# Mutating a minibinder against FlbD

The target is FlbD, a flagellar protein from Bacillota; the sequence used may represent one domain of it.

Target sequence: MIQVSRLNGSVFFINPIHIENFEETPDTVITLTNGKKLIVRENAESLIEQLRAFYHSVGGLKVVIQYQSQEHPNE

Starting binder, 85 residues: SPSPKEVKRAMRRIIRRLREKGLITRGVIARKKSPKNPNADIHTLVLQVNVSAEAMLKAVKKVLEEEEDELVRELLQKIIEALEQ

Here is the predicted structure of the unmutated complex.
């Protein structure tokens, strides 16, 4: 489980298996696999770290890559 | 340059292909503004791999040979680099 906070400060837990993606623009919005969207106080980096810790606790190999979109990234 | 939507679409394609081949159990995409450049977005792809590192590396290299999309190929190369450390 990962722990997140609503904007009003109340805390709840999400099973990472239900997370499809999340975006910080600038509020952090989690999109669940059923299409539901949740707004949370945590930033994307905090959520990535919680996901990494969760995947580590269940074992197996984890791969993490980043891509920065820029004007003309292939120049 | 690729838009945020294009990067997300390419990462979703990679997740779909790798899951279909039984290589991963989960994939999650995160997006945020770059703290160093407010006009840039950073996408993070997190994969939980279902095979050995050696098998994953071989399989991803084969997928790279099959893909024609430049962005998808670039992301696959980053996965290969992460596996090779």
């Amino acid at each position: 489980m990962i722990q997140v906070s609503r904007l009003n400060g109340s805390v709840f837990f999400i099973n990472p298996i239900h997370i499809e993606n999340f975006e910080e623009t600038p509020d952090t919005v989690i999109t669940l696999t059923n299409g539901k969207k949740l707004i949370v106080r945590e930033n994307a980096e905090s959520l990535i770290e919680q996901l990494r810790a969760f995947y580590h606790s269940v074992g197996g190999l984890k791969v993490v890559i980043q891509y920065q979109s820029q004007e003309h990234p292939n120049e | 340059s690729p838009s945020p939507k294009e990067v997300k679409r390419a990462m979703r394609r990679i997740i779909r292909r790798l899951r279909e081949k039984g290589l991963i159990t989960r994939g999650v995409i995160a997006r945020k503004k770059s703290p160093k450049n407010p006009n840039a977005d950073i996408h993070t792809l997190v994969l939980q791999v279902n095979v050995s590192a050696e098998a994953m590396l071989k399989a991803v290299k084969k997928v790279l040979e099959e893909e024609e999309d430049e962005l998808v190929r670039e992301l696959l190369q980053k996965i290969i680099e992460a596996l090779e450390q």

The site comprised two target strands, around Phe22 and Ile65, and a helix bearing Ile48, Leu51 and Tyr55. The binder paired one of its own strands with each target strand and brought its first and third helices against the target's Tyr67.

All structures and binding effects here, however plausible, were computed rather than measured. Mutations always refer to the binder, and each mutant was made from and compared with the reference, the best design up to that point.

## 1. Leu47Ile

Leu47, in the binder's second strand, packed against the target's Val63 and shared a backbone hydrogen bond with it. The mutant came out ahead in the prediction and became the reference.

Ile47 kept the bond but lost the packing, while binder Pro4 gained contact with target Ser69. Isoleucine branches at its beta carbon and favors extended backbones, so it may have steadied the paired strand.

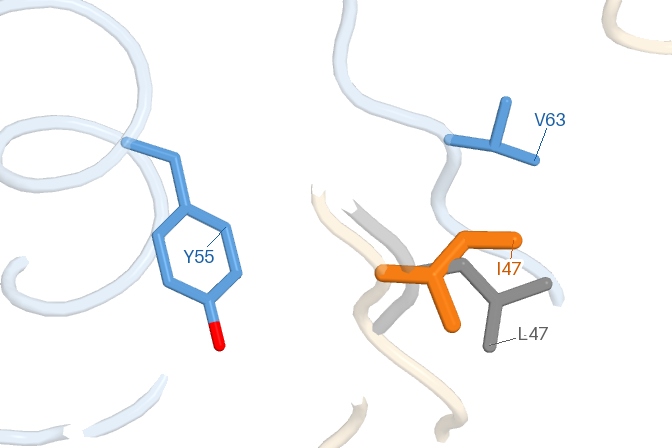
Leu47Ile with target Tyr55 and Val63; in close-ups the old side chain is gray, the new one orange and target residues blue. Only one of the repeated predictions is pictured each time, with dashes for its possible hydrogen bonds; the text goes by what most predictions agree on, which may be fewer bonds.

## 2. Lys8Glu + Asp41Ser + Thr44Ser

Lys8, in the first helix, formed a salt bridge with target Glu23. In the second strand, Asp41 paired with the backbone of target Ser69, close to the like-charged Glu71, and Thr44 packed on target Ile48 and Gln66, hydrogen bonding to the latter. This mutant was inferior by the score and was discarded.

It could not be placed reliably on the target. Glu8 might repel Glu23, and Ser44 lacks threonine's methyl group, but the effects could not be separated.

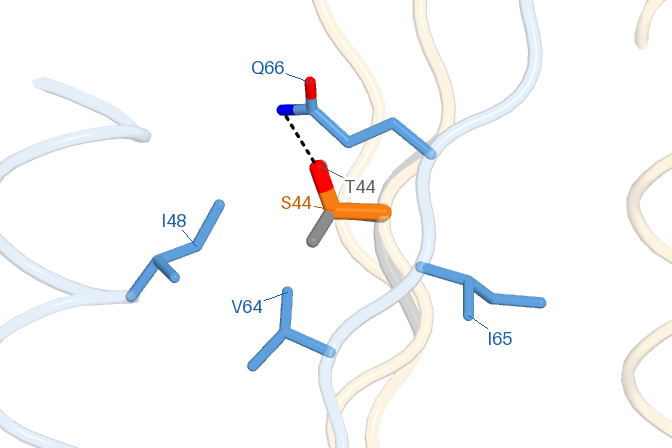
Thr44Ser with target Ile48, Val64, Ile65 and Gln66.

## 3. Pro2Ala

Pro2, in the N-terminal loop, rested on the target's Tyr67. The score hardly moved, and the reference stayed.

Ala2 kept that packing and made backbone hydrogen bonds to target Tyr67 and Gln70. Losses elsewhere, including binder Glu74's bond to Tyr67, may have offset them.

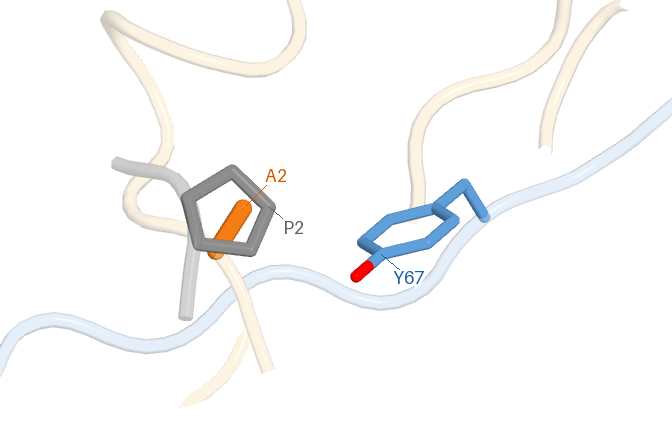
Pro2Ala with target Tyr67.

## 4. Gln48Pro

Gln48, at the end of the second strand, lay against the target's Tyr55. The mutation was predicted to stabilize the complex and was carried forward.

Pro48 also packed on Tyr55, and binder Arg26 gained contact with target Ile17. Proline's nonpolar ring suits an aromatic neighbor, and its rigidity may have helped fix the strand's end.

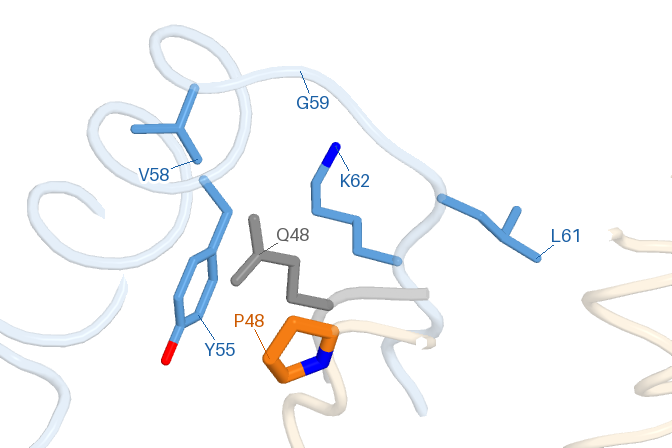
Gln48Pro with target Tyr55, Val58, Gly59, Leu61 and Lys62.

## 5. Val46Ile

Val46, in the second strand, touched the target's Tyr55 and Val64. The mutant was expected to be a stronger binder and became the reference.

Ile46 kept Val64 and traded Tyr55 for target Leu51. Its extra carbon probably filled the hydrophobic space between the target's helix and strand more fully. The predicted gain came despite losing binder Lys8's salt bridge and binder Val28's contact with target Ile19.

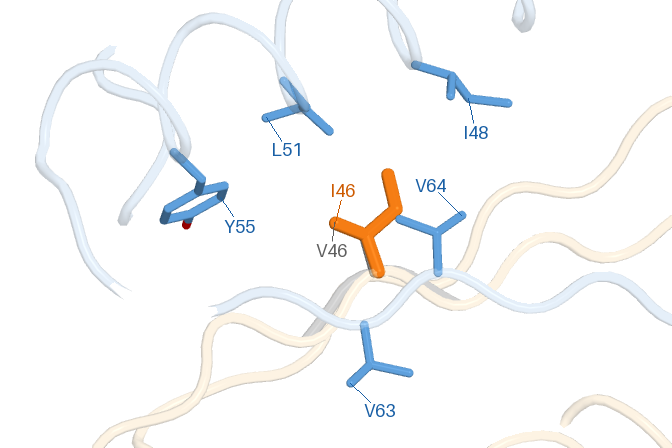
Val46Ile with target Ile48, Leu51, Tyr55, Val63 and Val64.

## 6. Ala82Glu

Ala82, in the third helix, only grazed the target's Val63, Val64 and Ile65. The mutant finished about level in the prediction and was not kept.

Glu82 packed on Val63 without finding a charged partner. This position apparently had room for a longer side chain but gained little from it.

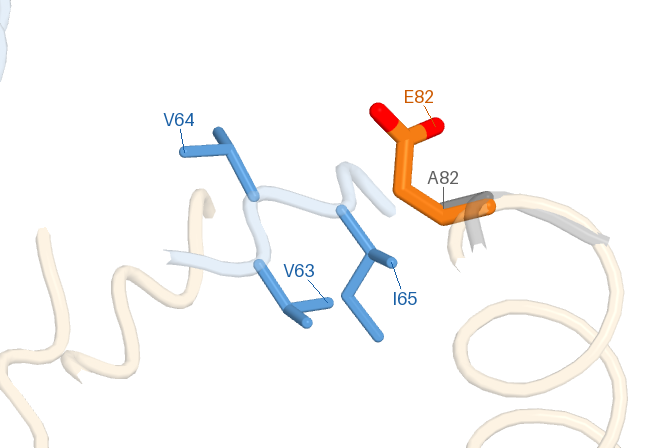
Ala82Glu with target Val63, Val64 and Ile65.

## 7. Ile47Asp

Ile47 held the second strand to target Val63 through a backbone hydrogen bond. The mutant fell far behind in the prediction and was dropped.

No dependable binding arrangement emerged. Aspartate is a poor strand former, and its charge would be costly to bury among nonpolar residues; either could have disrupted the pairing.

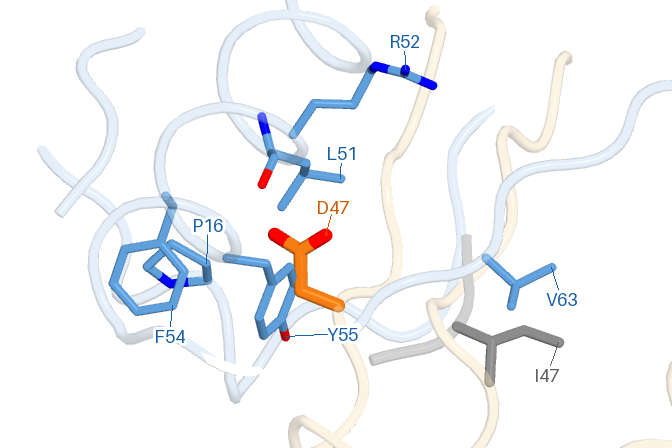
Ile47Asp laid onto the earlier design's pose, with target Pro16, Leu51, Arg52, Phe54, Tyr55 and Val63.

## 8. Leu75Arg

Leu75, in the third helix, covered the target's Ile65 and Tyr67. The mutation was predicted to destabilize the complex, so leucine stayed.

Arg75 still touched both, but binder Leu71 lost Tyr67 and binder Ile42 lost target Gln68. Despite new contacts elsewhere, a long, charged side chain probably fitted this hydrophobic patch less well.

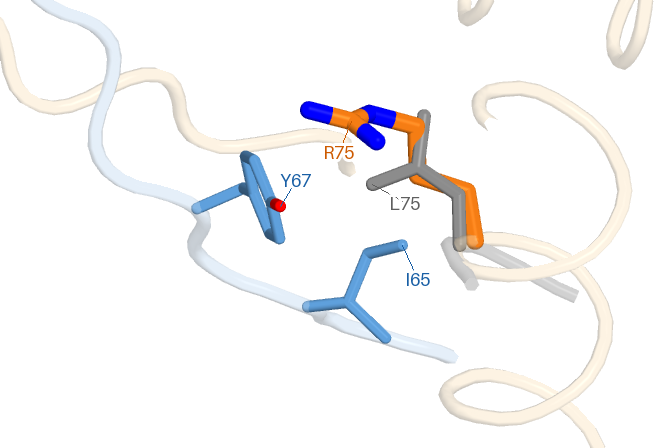
Leu75Arg with target Ile65 and Tyr67.

## 9. Leu45Phe

Leu45, midway along the second strand, both packed on target Ile65 and paired with its backbone. The score was essentially unchanged, as was the reference.

Phe45 preserved both interactions. Among shifts elsewhere, binder His43 gained packing on target Tyr67 while binder Leu75 lost Ile65, suggesting that the ring redistributed contacts without improving the fit.

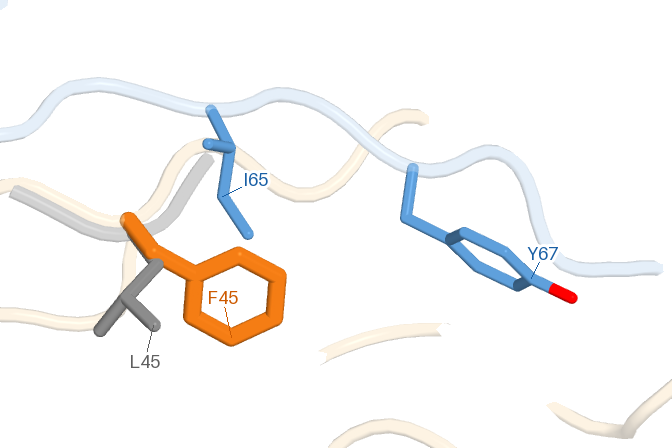
Leu45Phe with target Ile65 and Tyr67.

## 10. Leu45Ile

The same leucine, with its packing and backbone bond to target Ile65, became isoleucine. The prediction was again a near tie, and Leu45 remained.

Ile45 made the same contacts, and binder Leu75 again lost Ile65. This position seemed to accept varied hydrophobic shapes, with no benefit from beta branching.

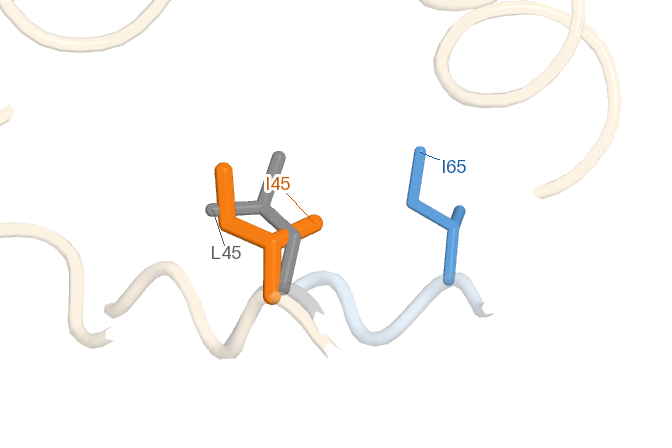
Leu45Ile with target Ile65.

## 11. His43Asn

His43, in the second strand, paired with the backbone of target Tyr67. The mutant was superior by the score and took over as the reference.

Asn43 retained the pairing and hydrogen bonded to target Ser69. Binder Pro2, Lys8 and Lys33 gained polar contacts with target Gln70, Glu23 and Glu24, respectively. The compact amide may have let this region settle better. The Ser69 bond alone is an incomplete explanation, since histidine made one in mutants 3 and 10 without benefit.

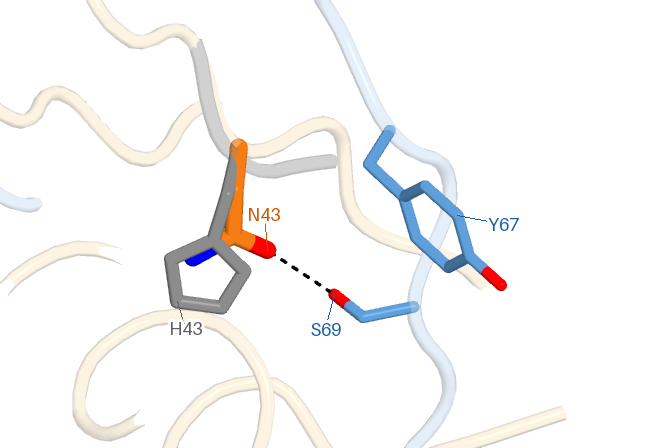
His43Asn with target Tyr67 and Ser69.

## 12. Pro2Ala + Val7Ala + Asp41Ser

Pro2 and the first helix's Val7 both packed on target Tyr67. Pro2 also bonded to the backbone of target Gln70, and Asp41 to that of Ser69. The mutant scored about the same and was set aside.

The smaller residues preserved these contacts. New backbone bonds, from Ala2 to Tyr67 and binder Asn39 to target Glu71, may have balanced the loss of binder Glu74's and Lys78's contacts with Tyr67.

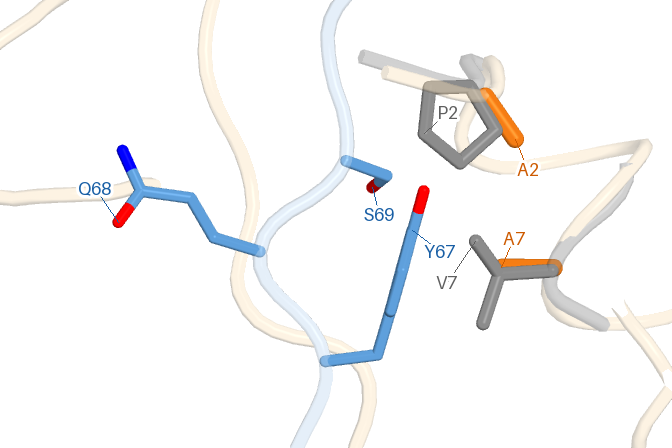
Pro2Ala + Val7Ala with target Tyr67, Gln68 and Ser69.

## 13. Arg31Val + Ala40Gly + Ile47Leu

Arg31, in the first strand, paired with target Phe22 and Glu24, packed on Glu23, and formed salt bridges with Glu23 and Glu71. Ala40, in a loop, touched target Gln68, and Ile47 paired with target Val63. A weaker binder was expected, and the reference stood.

Val31 kept the pairing and packing but lost both salt bridges. Gly40 made little contact, while Leu47 regained packing on Val63. Losing the charge or undoing mutation 1 could have contributed, but neither was isolated here.

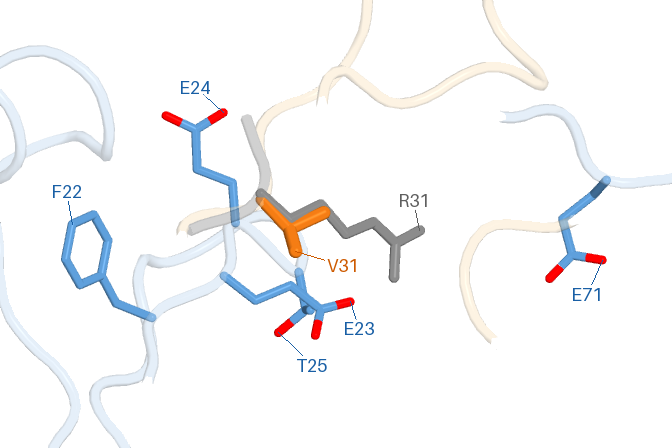
Arg31Val with target Phe22, Glu23, Glu24, Thr25 and Glu71.

## 14. Asp41Leu + Leu45Asn + Ile79Leu

Asp41 paired with target Ser69, Leu45 paired with and packed on target Ile65, and Ile79, in the third helix, touched target Val63 and Ile65. The mutant was far inferior by the score and was rejected.

Its position on the target was uncertain. Polar Asn45 is a plausible cause, since only hydrophobic residues had been tolerated there, though the other mutations may share the blame.

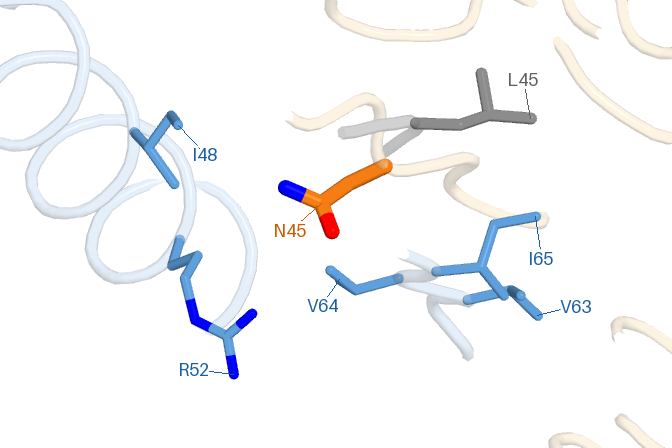
Leu45Asn laid onto the earlier design's pose, with target Ile48, Arg52, Val63, Val64 and Ile65.

## 15. Lys32Gly + Ala40Gly + Asp41Ser

Lys32, in the first strand, by now only brushed target Glu24, Ala44, Glu45 and Gln66. Ala40 packed on target Gln68, and Asp41 paired with target Ser69. The combination came out ahead in the prediction, and all three mutations entered the reference.

Both glycines made little contact, and Ser41 kept the pairing. The contacts did not explain the gain, although smaller residues might have eased crowding.

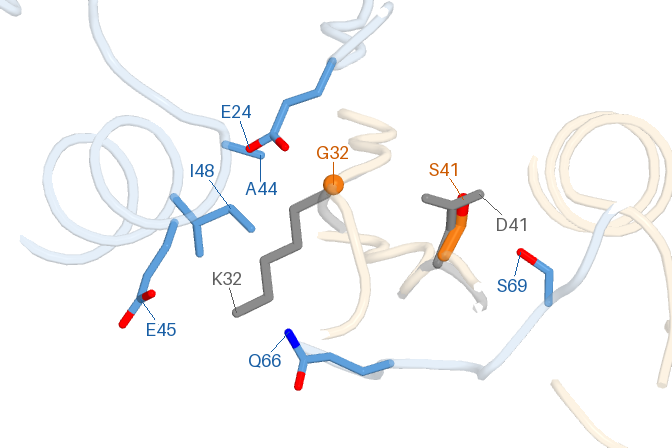
Asp41Ser + Lys32Gly with target Glu24, Ala44, Glu45, Ile48, Gln66 and Ser69.

## 16. Gly32Lys

Gly32, in faint contact with target Glu24 and Ala44, was returned to lysine. This was predicted to destabilize the complex, so glycine stayed.

Lys32 packed on Glu24 and formed a salt bridge with target Glu45, yet these contacts evidently did not pay for accommodating it. The reversal showed that Gly32 contributed to the reference's score, perhaps by allowing a closer or less strained fit.

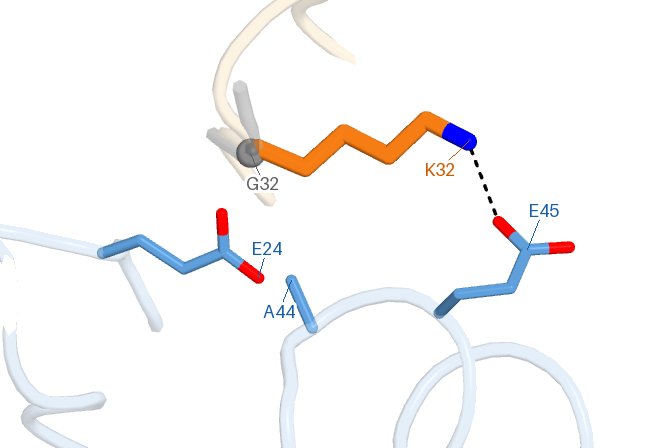
Gly32Lys with target Glu24, Ala44 and Glu45.

## 17. Pro2Ala + Arg31Val + Ile47Leu

Pro2 contacted target Tyr67 and Gln70, Arg31 paired with the target strand and bridged to Glu23 and Glu71, and Ile47 paired with target Val63. The prediction showed no clear difference, and the reference was retained.

Both salt bridges vanished, but the backbone pairing held, and Ala2 added a bond to Tyr67. Two of these mutations appeared in mutant 13, so their cost seemed to depend on the surrounding sequence.

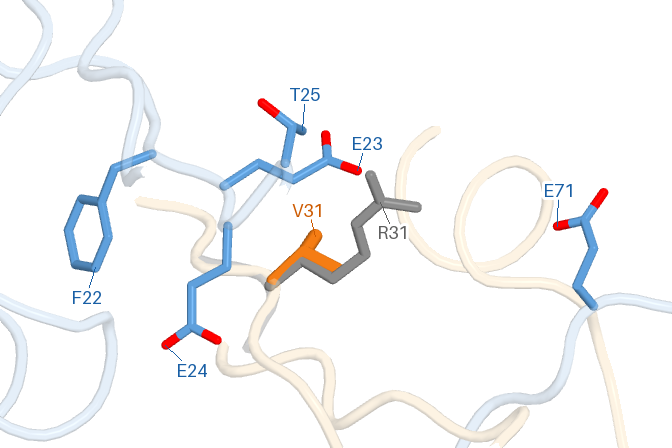
Arg31Val with target Phe22, Glu23, Glu24, Thr25 and Glu71.

## 18. Met11Lys

Met11, in the first helix, had only marginal contact with target Tyr67. The mutant was expected to be a much weaker binder and was discarded.

Lys11 made no consistent target contact. Binder Pro2 lost its bond to target Gln70, and binder Pro4 its packing on Ser69 and Gln70. Methionine may have supported the binder's own core, holding the N-terminal region in place.

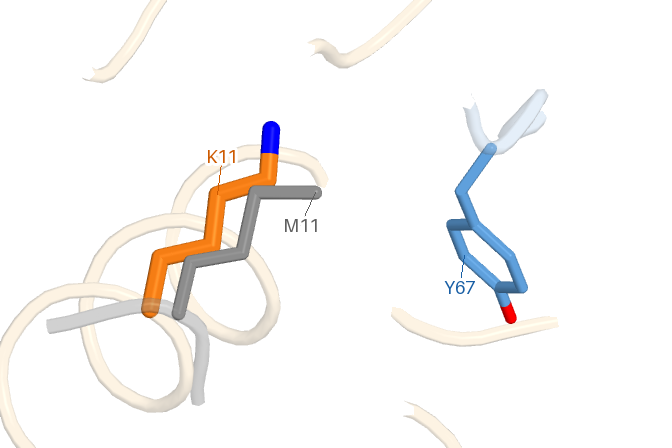
Met11Lys with target Tyr67.

## What the predictions favor against FlbD

The best design was mutant 15, carrying Lys32Gly + Ala40Gly + Asp41Ser + His43Asn + Val46Ile + Leu47Ile + Gln48Pro. It was far superior to the start by the score, with a confidently modelled interface.

Final binder: SPSPKEVKRAMRRIIRRLREKGLITRGVIARGKSPKNPNGSINTLIIPVNVSAEAMLKAVKKVLEEEEDELVRELLQKIIEALEQ

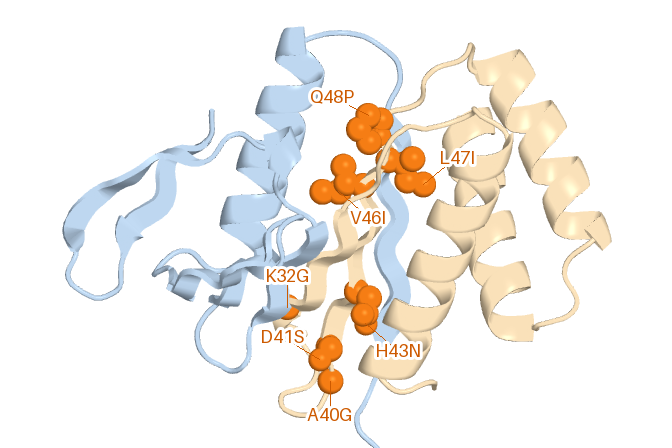
The final complex, with the target pale blue, the binder pale orange and side chains that differ from the start as orange spheres.

The predictions favored a binder that pairs with both target strands: binder residues 29 and 31 along target Glu20 to Glu24, and binder residues 41, 43, 45, 47 and 49 along target Ser69 to Leu61.

Around that backbone, they favored nonpolar side chains. Binder Ile46 fitted against target Ile48, Leu51 and Val64, Pro48 met target Tyr55, and Val28 and Ala30 covered target Phe22. Isoleucine did best at binder position 47, while leucine, isoleucine or phenylalanine served at 45. Binder Leu75, Ile79 and Leu83 covered the target's Val63, Ile65 and Tyr67 patch. Toward the edges, asparagine was preferred at binder position 43 and glycine at 32.

The models argued against charged residues at binder positions 11, 47 and 75 and, less certainly, a polar one at 45. Extra contacts were an unreliable guide: a salt bridge accompanied a predicted loss at position 32, while Met11 mattered greatly despite scarcely reaching the target.